Substitutions in a minibinder against a DUF3617 family protein

The target is a DUF3617 family protein, possibly a single domain of it: MRNILIAIAALLALACSQAQADTPNIEPGMWEHTNVTTFEGGPMGEQEETSTEQECITQEEIDDRDFFAELDGVEECTITDQNVSSSGMSYSMSCEHESGMSVEMDANMSFHGTTMSGEMHGKLVTPMGEMSMKVISEGERIGDC

The starting binder is: LKFSLDSSDPSNPFKRFFIAQILFLELYEAFPEVEDSGNEIDEEVYEEIFREFFEKFKRFFSN

Computed backbone of the complex, before any changes:
């Protein structure tokens, strides 16, 4: 009886830990990311920006479970459909202001050990017009830091 | 808002991936802030808000 209860409690504890989030399947090291961002519909017309950046990603950063902290706490916004797993992460967000301003955003990222990719969208609506944003992101581990 | 663009905080490896969306949220917030300061948003102010956004966006994503 006591040994069965200990085993059940250990299994429940492990299940609770795993239910919060799995660690993303990305390897620490020097990463190169290429982003292509497109804007449509705004007062500046169609805009496209391409960037390539390198960053050192540590195992400590990968193990950090607060992946949405940068988006959390925006008052007029609701984050939905958020998910983090070893293979990817995703979220949706909707913001609405009484002035008639609104934003809808979503993101999907995929993790494949030494590569990652993502696609993100945003739509801003104002009384004077709307603009959309699309980001295509590709990342690759290129070495050690 | 409870987000930061400070690159000296290494707590989230996906921060650079989200920078574009964080800037997009700042654009969304710019309109109420202009109205709260007593300015009306006409076409010229509307265009200026977007011009400032694109200038800031390019600073984060240019060499």

Nothing here has been tested at the bench; all structures and effects on binding are computed predictions.

1. With the starting binder as the reference, the first variant changes Phe14 to Ala and Leu25 to Val. Phe14, in a loop, lies against target Pro24, Ile26, Phe67, Met89, Met109 and Phe111, while Leu25, in the first helix, meets target Met93 and Met105. The bottom line is poorer predicted binding, and the reference stays. The model cannot place this variant reliably. Both substitutions remove hydrophobic bulk, a plausible cause, but their effects cannot be separated here.

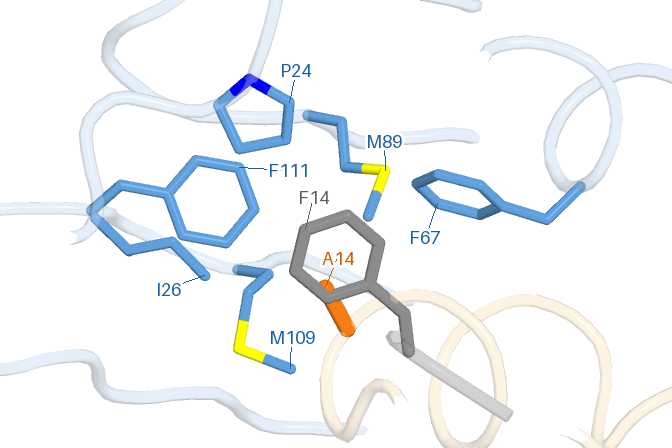
Phe14 to Ala near target Ile26, Phe67, Met89 and Phe111, with the old side chain gray, the new one orange and target residues blue. Throughout, dashed lines are the polar contacts of just the one model drawn; the text goes by what most predictions agree on, which may be fewer bonds.

2. This variant changes Phe14 to Leu, at the same hydrophobic site, and Phe61 to Met, where the second helix rests against target Ser51. The predicted outcome is a complex of about the same stability, so neither is kept. Leu14 retains target Phe67, Met89 and Phe111; Met61 reaches target Asn35 and hydrogen-bonds through its backbone to Ser51. A sizeable aliphatic side chain can apparently stand in for the ring at position 14.

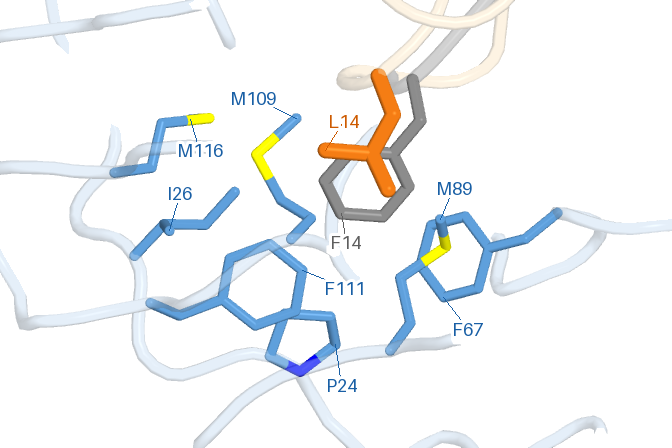
Phe14 to Leu, with target Phe67, Met89, Met109 and Phe111.

3. Next come Phe3 to Leu and Glu43 to Met. Phe3, in the N-terminal loop, leans on target Glu70, and Glu43, in the second helix, only grazes target Met128. These substitutions have a roughly neutral influence on predicted binding and are set aside. Leu3 moves to target Val74, and Met43 remains at the fringe of Met128. One small contact replaces another, which may be why little changes.

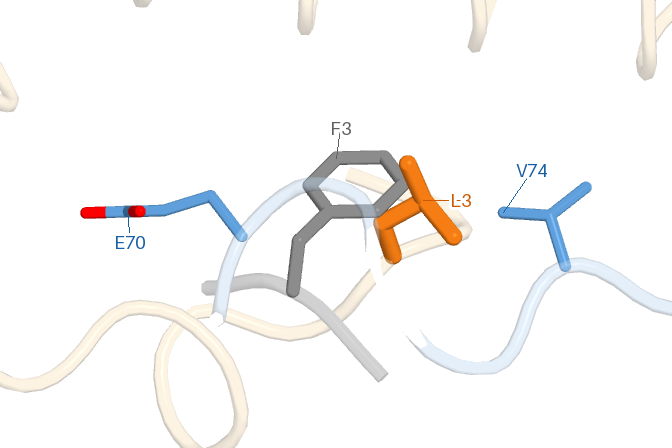
Phe3 to Leu near target Glu70 and Val74, with the old binder laid onto the new pose.

4. This variant pairs Pro10 to Asp with Phe50 to Asn. Pro10 touches target Glu61 from a loop, and Phe50, in the second helix, contacts target Pro43, Leu124 and Met131. The computed ranking places it far below the reference, which stands. No dependable binding arrangement emerges. Asp10 could bring a negative charge near a target glutamate, and Asn50 would put a polar amide on a nonpolar patch; either might be responsible.

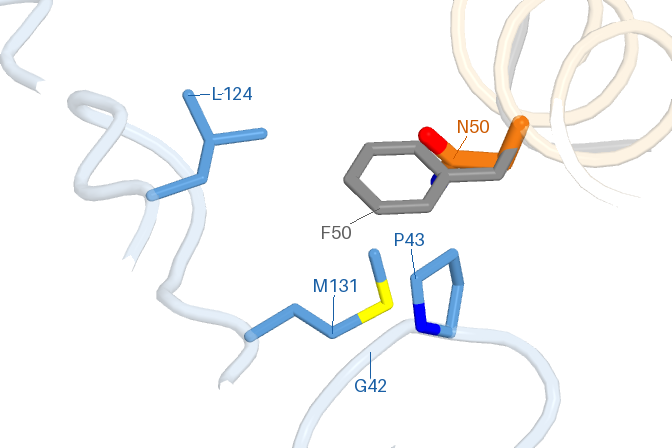
Phe50 to Asn near target Pro43, Leu124 and Met131, with the variant laid onto the earlier design's pose.

5. Phe18 to Leu alters a first-helix residue that sits against target Met89 and Tyr91. Binding-wise, the variant is predicted to be essentially unchanged, and it is not adopted. Leu18 makes only glancing contact with those residues and target Phe67. Since loosening this contact costs so little, the ring at position 18 probably contributes little.

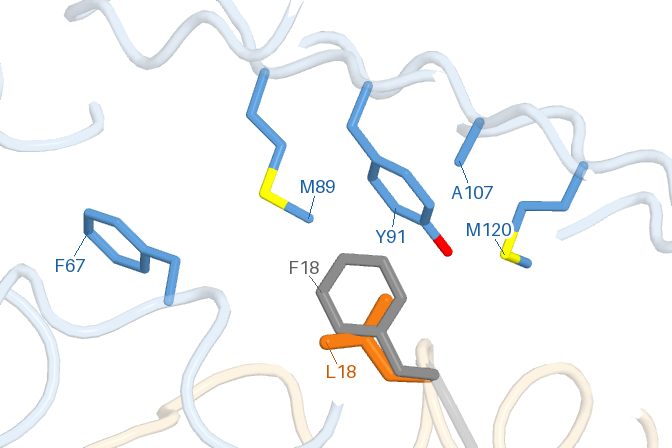
Phe18 to Leu, with target Phe67, Met89 and Tyr91.

6. Phe14 to Ala is now made alone, removing the ring that lies among target Ile26, Phe67, Met89, Phe111 and their neighbors. According to the model, it appears to compromise binding severely, and the reference remains. The variant has no trustworthy placement on the target. Given that leucine is tolerated in variant 2, the site seems to need more hydrophobic volume than a methyl group supplies. Why the loss is milder in variant 1, which also carries Ala14, is unexplained.

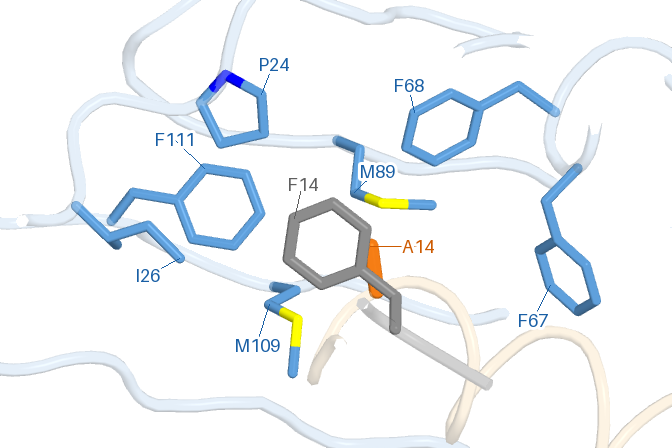
Phe14 to Ala, with target Ile26, Phe67, Phe68, Met89 and Phe111.

7. Phe17 to Leu changes a first-helix residue lying over target Met109, Gly118, Met120 and Ser137. The bottom line is improved predicted binding, and this variant becomes the reference. Leu17 contacts target Met109 and Met116. Nearby, binder Phe18 gains target Ala107, binder Gln21 hydrogen-bonds to the backbone of target His121, and binder Phe14 trades target Pro24 and Met109 for Ile62. The smaller side chain may let the helix settle more comfortably against the target's strands.

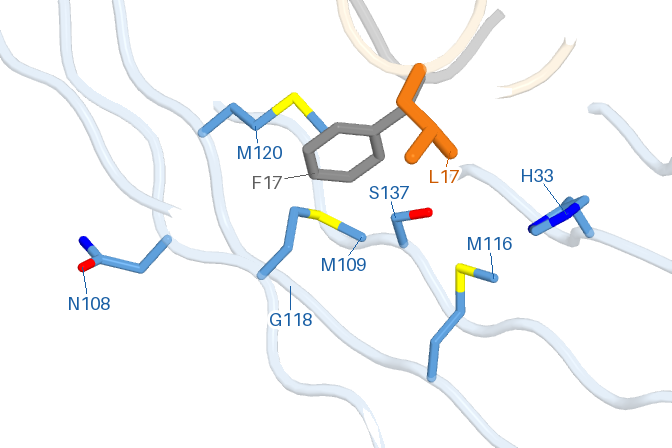
Phe17 to Leu, with target Met109, Met116, Gly118 and Met120.

8. Lys58 to Arg replaces a second-helix residue that forms a salt bridge with target Glu49. The modelled outcome leaves the complex about as stable as before, so Lys58 stays. Arg58 makes the same contact and the same salt bridge, suggesting that either long, positively charged side chain serves here.

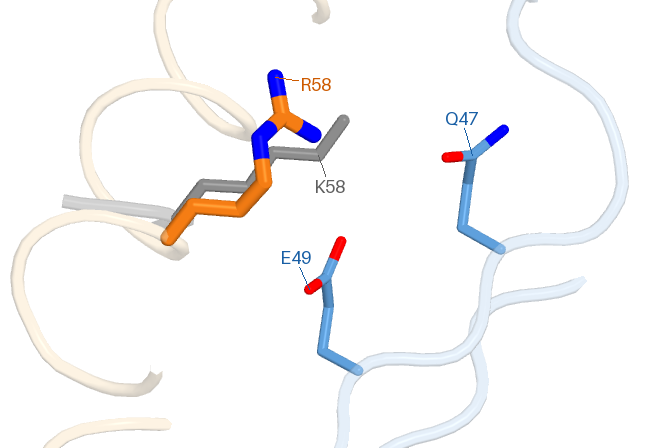
Lys58 to Arg, with target Gln47 and Glu49.

9. This variant combines Asn12 to Gly with Phe50 to Val. In the reference, loop residue Asn12 hydrogen-bonds to target Asp64, and Phe50 contacts target Pro43, Leu124 and Met131. The pair favors predicted binding, and both are carried into a new reference. Gly12 just brushes target Glu61. Val50 keeps target Pro43 and Met131, while binder Phe31 picks up Leu124 and binder Ile41 reaches target Met101. Glycine may free the loop, and valine, unlike the asparagine of variant 4, keeps position 50 nonpolar. Neither can be credited alone.

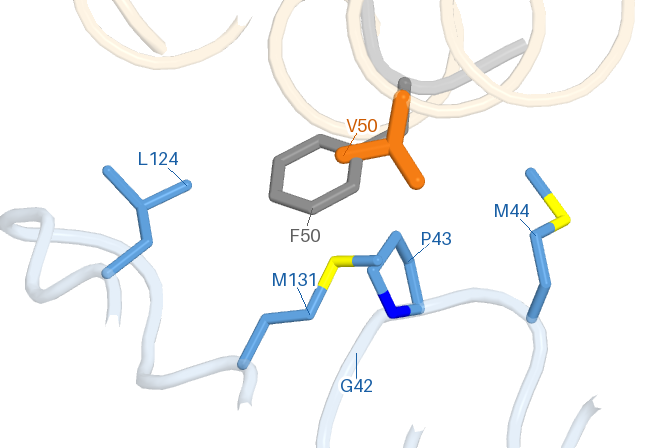
Phe50 to Val, with target Pro43, Leu124 and Met131.

10. The substitutions here are Glu35 to Asp and Ser62 to Leu. Glu35, in the first helix, hydrogen-bonds to target Ser99 and lies against Met101; Ser62, near the C-terminus, skims target Thr50. The prediction puts this variant far below the reference, and it is dropped. Its position on the target is uncertain, so no contacts explain the loss. Aspartate's shorter reach and a greasy leucine beside a polar surface are both possible causes.

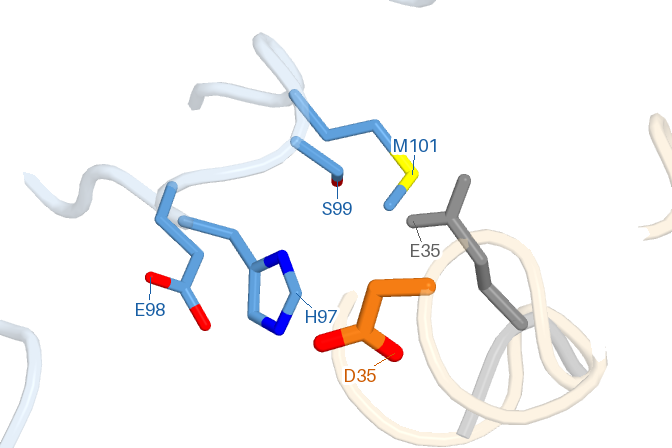
Glu35 to Asp near target Ser99 and Met101, with the variant laid onto the earlier design's pose.

11. Phe18 to Lys and Gln21 to Phe both fall in the first helix. Phe18 currently contacts target Phe67, Met89, Tyr91, Ala107 and Met120. Gln21 lies against target Met105 and Met120 and hydrogen-bonds to Tyr91 and the backbone of Asp106 and His121. Predicted binding is improved, and the variant becomes the reference. Lys18 forms a salt bridge with target Glu70, hydrogen-bonds to the Phe67 backbone and rests on Phe68. Phe21 nestles among target Phe68, Leu71, Tyr91, Met93, Met105, Asp106 and Met120, and binder Ser11 gains hydrogen bonds to target Glu70. The pair plausibly puts a ring in a largely hydrophobic hollow and a positive charge at its acidic rim, though their separate contributions are unknown.

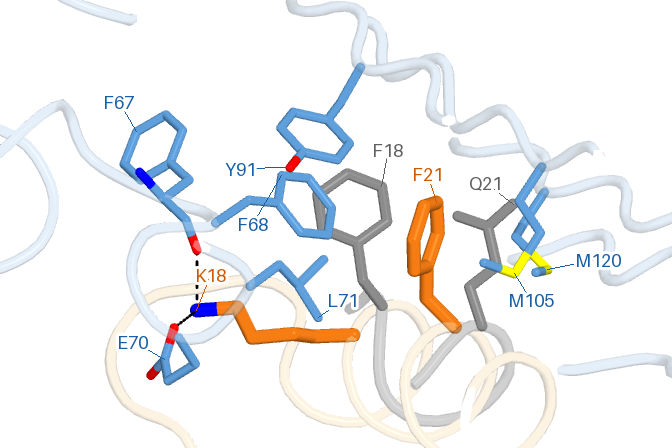
Gln21 to Phe and Phe18 to Lys, with target Phe68, Glu70, Tyr91 and Met105.

12. Phe54 to Ile alters a second-helix residue that spans target Phe39, Met44, Gln47 and Met131. In the model it appears to compromise binding, so Phe54 is retained. Of those partners, Ile54 keeps only Met44. Hydrophobicity alone seems insufficient here, and the ring's reach probably matters.

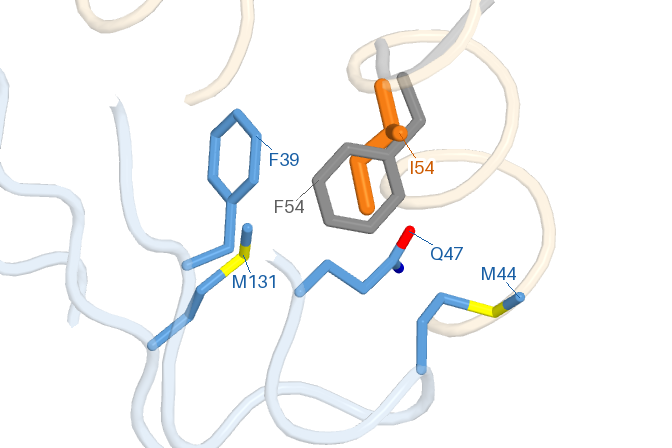
Phe54 to Ile, with target Phe39, Met44, Gln47 and Met131.

13. This variant changes Ile22 to Met and Tyr28 to Asn, both in the first helix. Ile22 scarcely reaches target Leu71, whereas Tyr28 contacts target Cys95, Met101, Ser102, Val103 and Leu124 and hydrogen-bonds to the His97 backbone. The bottom line is much poorer predicted binding, and the reference holds. Met22 stays marginal, while Asn28 keeps only target Val103 and Leu124. Losing the tyrosine's ring and hydrogen bond is the likelier cause, but it is not tested alone.

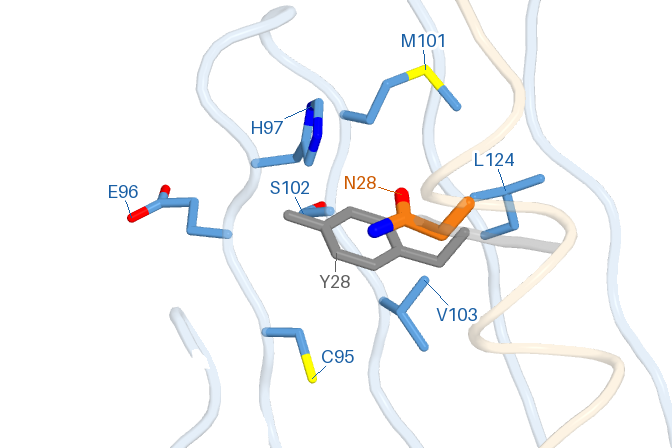
Tyr28 to Asn, with target Cys95, His97, Met101, Val103 and Leu124.

14. Pro10 to Tyr is combined with Phe53 to Val. Pro10 now lightly touches target Glu70, and Phe53, in the second helix, lies against target Phe39 and Met131. The computed outcome is a strongly destabilized complex, so both are discarded. Tyr10 remains peripheral, and Val53 makes no consistent contact with the target. The lost hydrophobic contact may be to blame, but so may the loss of a proline that shapes the loop, which variant 4 also replaces.

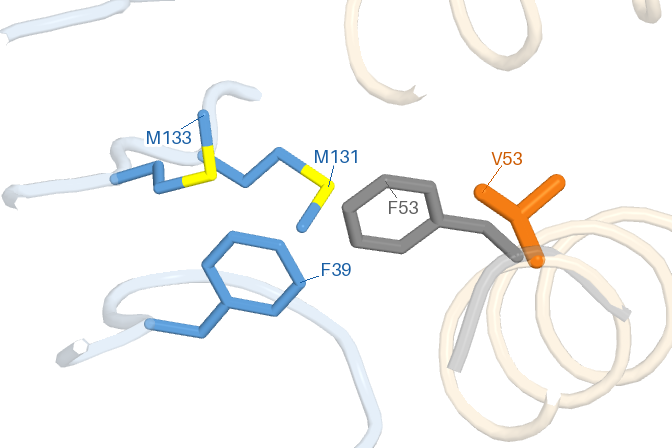
Phe53 to Val, with target Phe39, Met131 and Met133.

15. Next are Ile22 to Glu, at the edge of target Leu71, and Glu47 to Asp, where the second helix meets target Pro43. Together they strongly disfavor predicted binding and are not kept. Glu22 grazes target Glu70 and Leu71, and Asp47 still touches Pro43, so these contacts explain little. Repulsion between binder Glu22 and target Glu70 is conceivable, as is a weaker helix, since aspartate is a poorer helix former than glutamate.

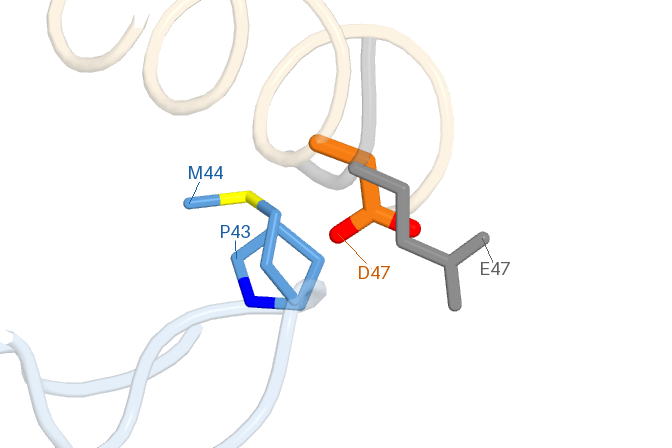
Glu47 to Asp, with target Pro43 and Met44.

16. This variant makes Phe24 to Ala and Leu25 to Ile in the first helix. Phe24 covers target Val103, Met105, Gly122, Lys123, Leu124 and Met133, while Leu25 contacts target Val74 and Met105. The model ranks it far below the reference, which is unchanged. Ala24 retains only target Met105, and Ile25 meets target Val74 and Met93. The space vacated by the ring is the most obvious suspect, although Ile25 may contribute.

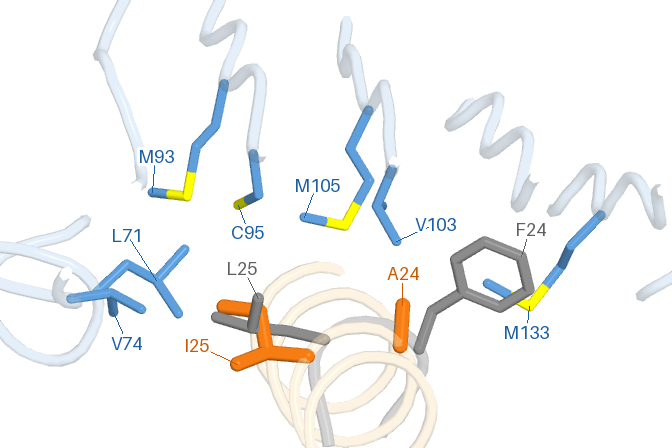
Phe24 to Ala and Leu25 to Ile, with target Val74, Met93, Val103, Met105 and Met133.

17. Phe31 to Ile and Glu35 to Tyr lie late in the first helix. Phe31 contacts target Met101, Leu124 and Thr126, and Glu35 also rests on Met101. Binding-wise, the variant is predicted to be about the same, and the reference stays. Ile31 keeps only target Met101, while Tyr35 lies along target His97, Glu98 and Ser99. A gain at one position may offset a loss at the other, or both may matter little.

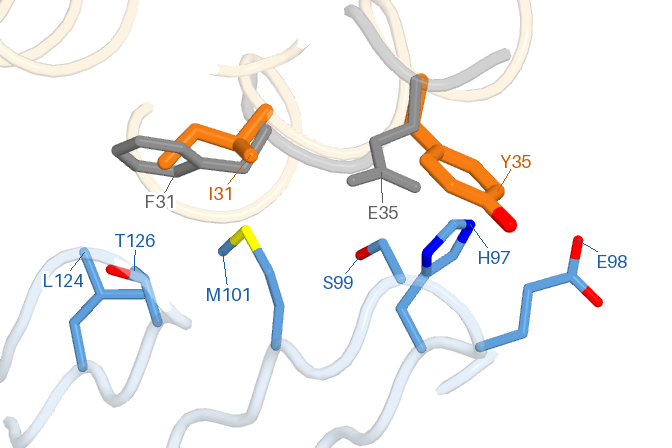
Phe31 to Ile and Glu35 to Tyr, with target His97, Glu98, Ser99, Met101 and Leu124.

18. Phe24 to Val is paired with Glu47 to Gln. As before, Phe24 covers the target surface around Val103, Met105, Leu124 and Met133, and Glu47 touches target Pro43. By the model's estimate the pair compromises binding, and neither is adopted. Val24 holds only target Met105 and Met133, and Gln47 keeps Pro43. The loss is milder than in variant 16, consistent with valine filling more of the site than alanine, though the accompanying substitutions differ.

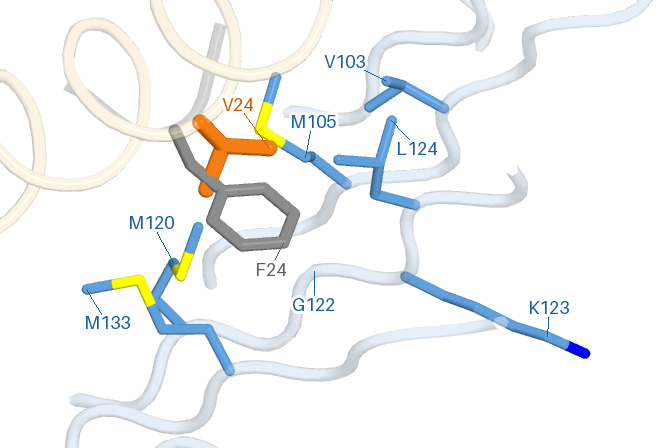
Phe24 to Val, with target Val103, Met105, Leu124 and Met133.

19. This variant changes Glu35 to Arg and Asn63 to Leu. Glu35 lies against target Met101, and the C-terminal Asn63 hydrogen-bonds to the backbone of target Thr52. The bottom line is much poorer predicted binding, so the reference stands. Arg35 shifts to target Ser99, and Leu63 has no lasting contact. Leucine's side chain cannot form hydrogen bonds, which may matter, but these small changes do not readily explain so large a drop.

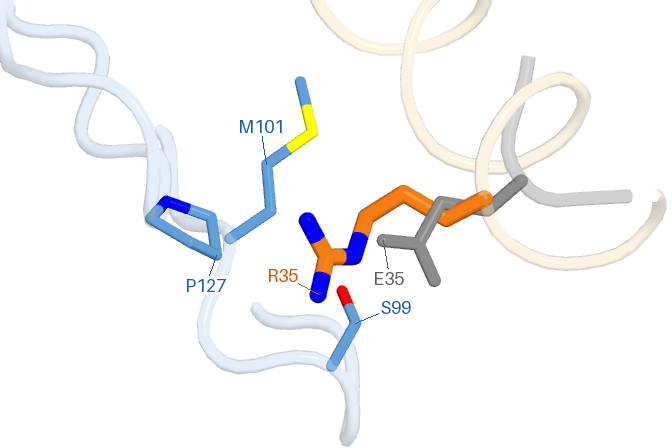
Glu35 to Arg, with target Ser99, Met101 and Pro127.

The best design overall is variant 11, which carries Asn12 to Gly, Phe17 to Leu, Phe18 to Lys, Gln21 to Phe and Phe50 to Val. It has a confidently modelled interface and is predicted to bind far better than the starting binder.

Its sequence is: LKFSLDSSDPSGPFKRLKIAFILFLELYEAFPEVEDSGNEIDEEVYEEIVREFFEKFKRFFSN

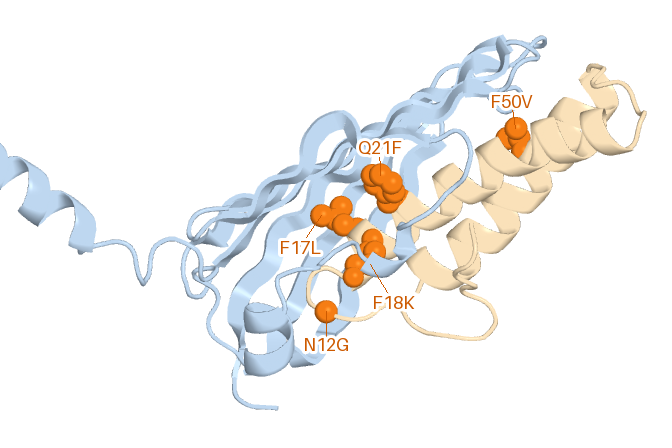
The final complex, with the target pale blue, the binder pale orange and side chains that differ from the start as orange spheres.

Against this target, the predictions favor a broad hydrophobic face matched to its methionine-rich strands. Binder position 14 needs a substantial nonpolar side chain near target Met89 and Phe111, and position 54 prefers phenylalanine to isoleucine beside target Phe39 and Met131. Evidence from paired substitutions also favors Phe21 near target Tyr91 and Met105, Phe24 over target Val103 and Leu124, Tyr28 by target His97, and Phe53 against target Phe39. Larger is not always preferred: leucine outperforms phenylalanine at binder position 17, and nonpolar valine suffices at 50.

Around this core, the predictions favor positive side chains facing target glutamates, namely Lys18 by Glu70 and lysine or arginine at 58 by Glu49, along with a binder loop containing Pro10 and Gly12. They argue against shrinking the anchors at 14, 24 and 54. More tentatively, since each comes paired with another change, they disfavor asparagine at 28 or 50, glutamate at 22, and leucine in place of the binder's polar Ser62 or Asn63.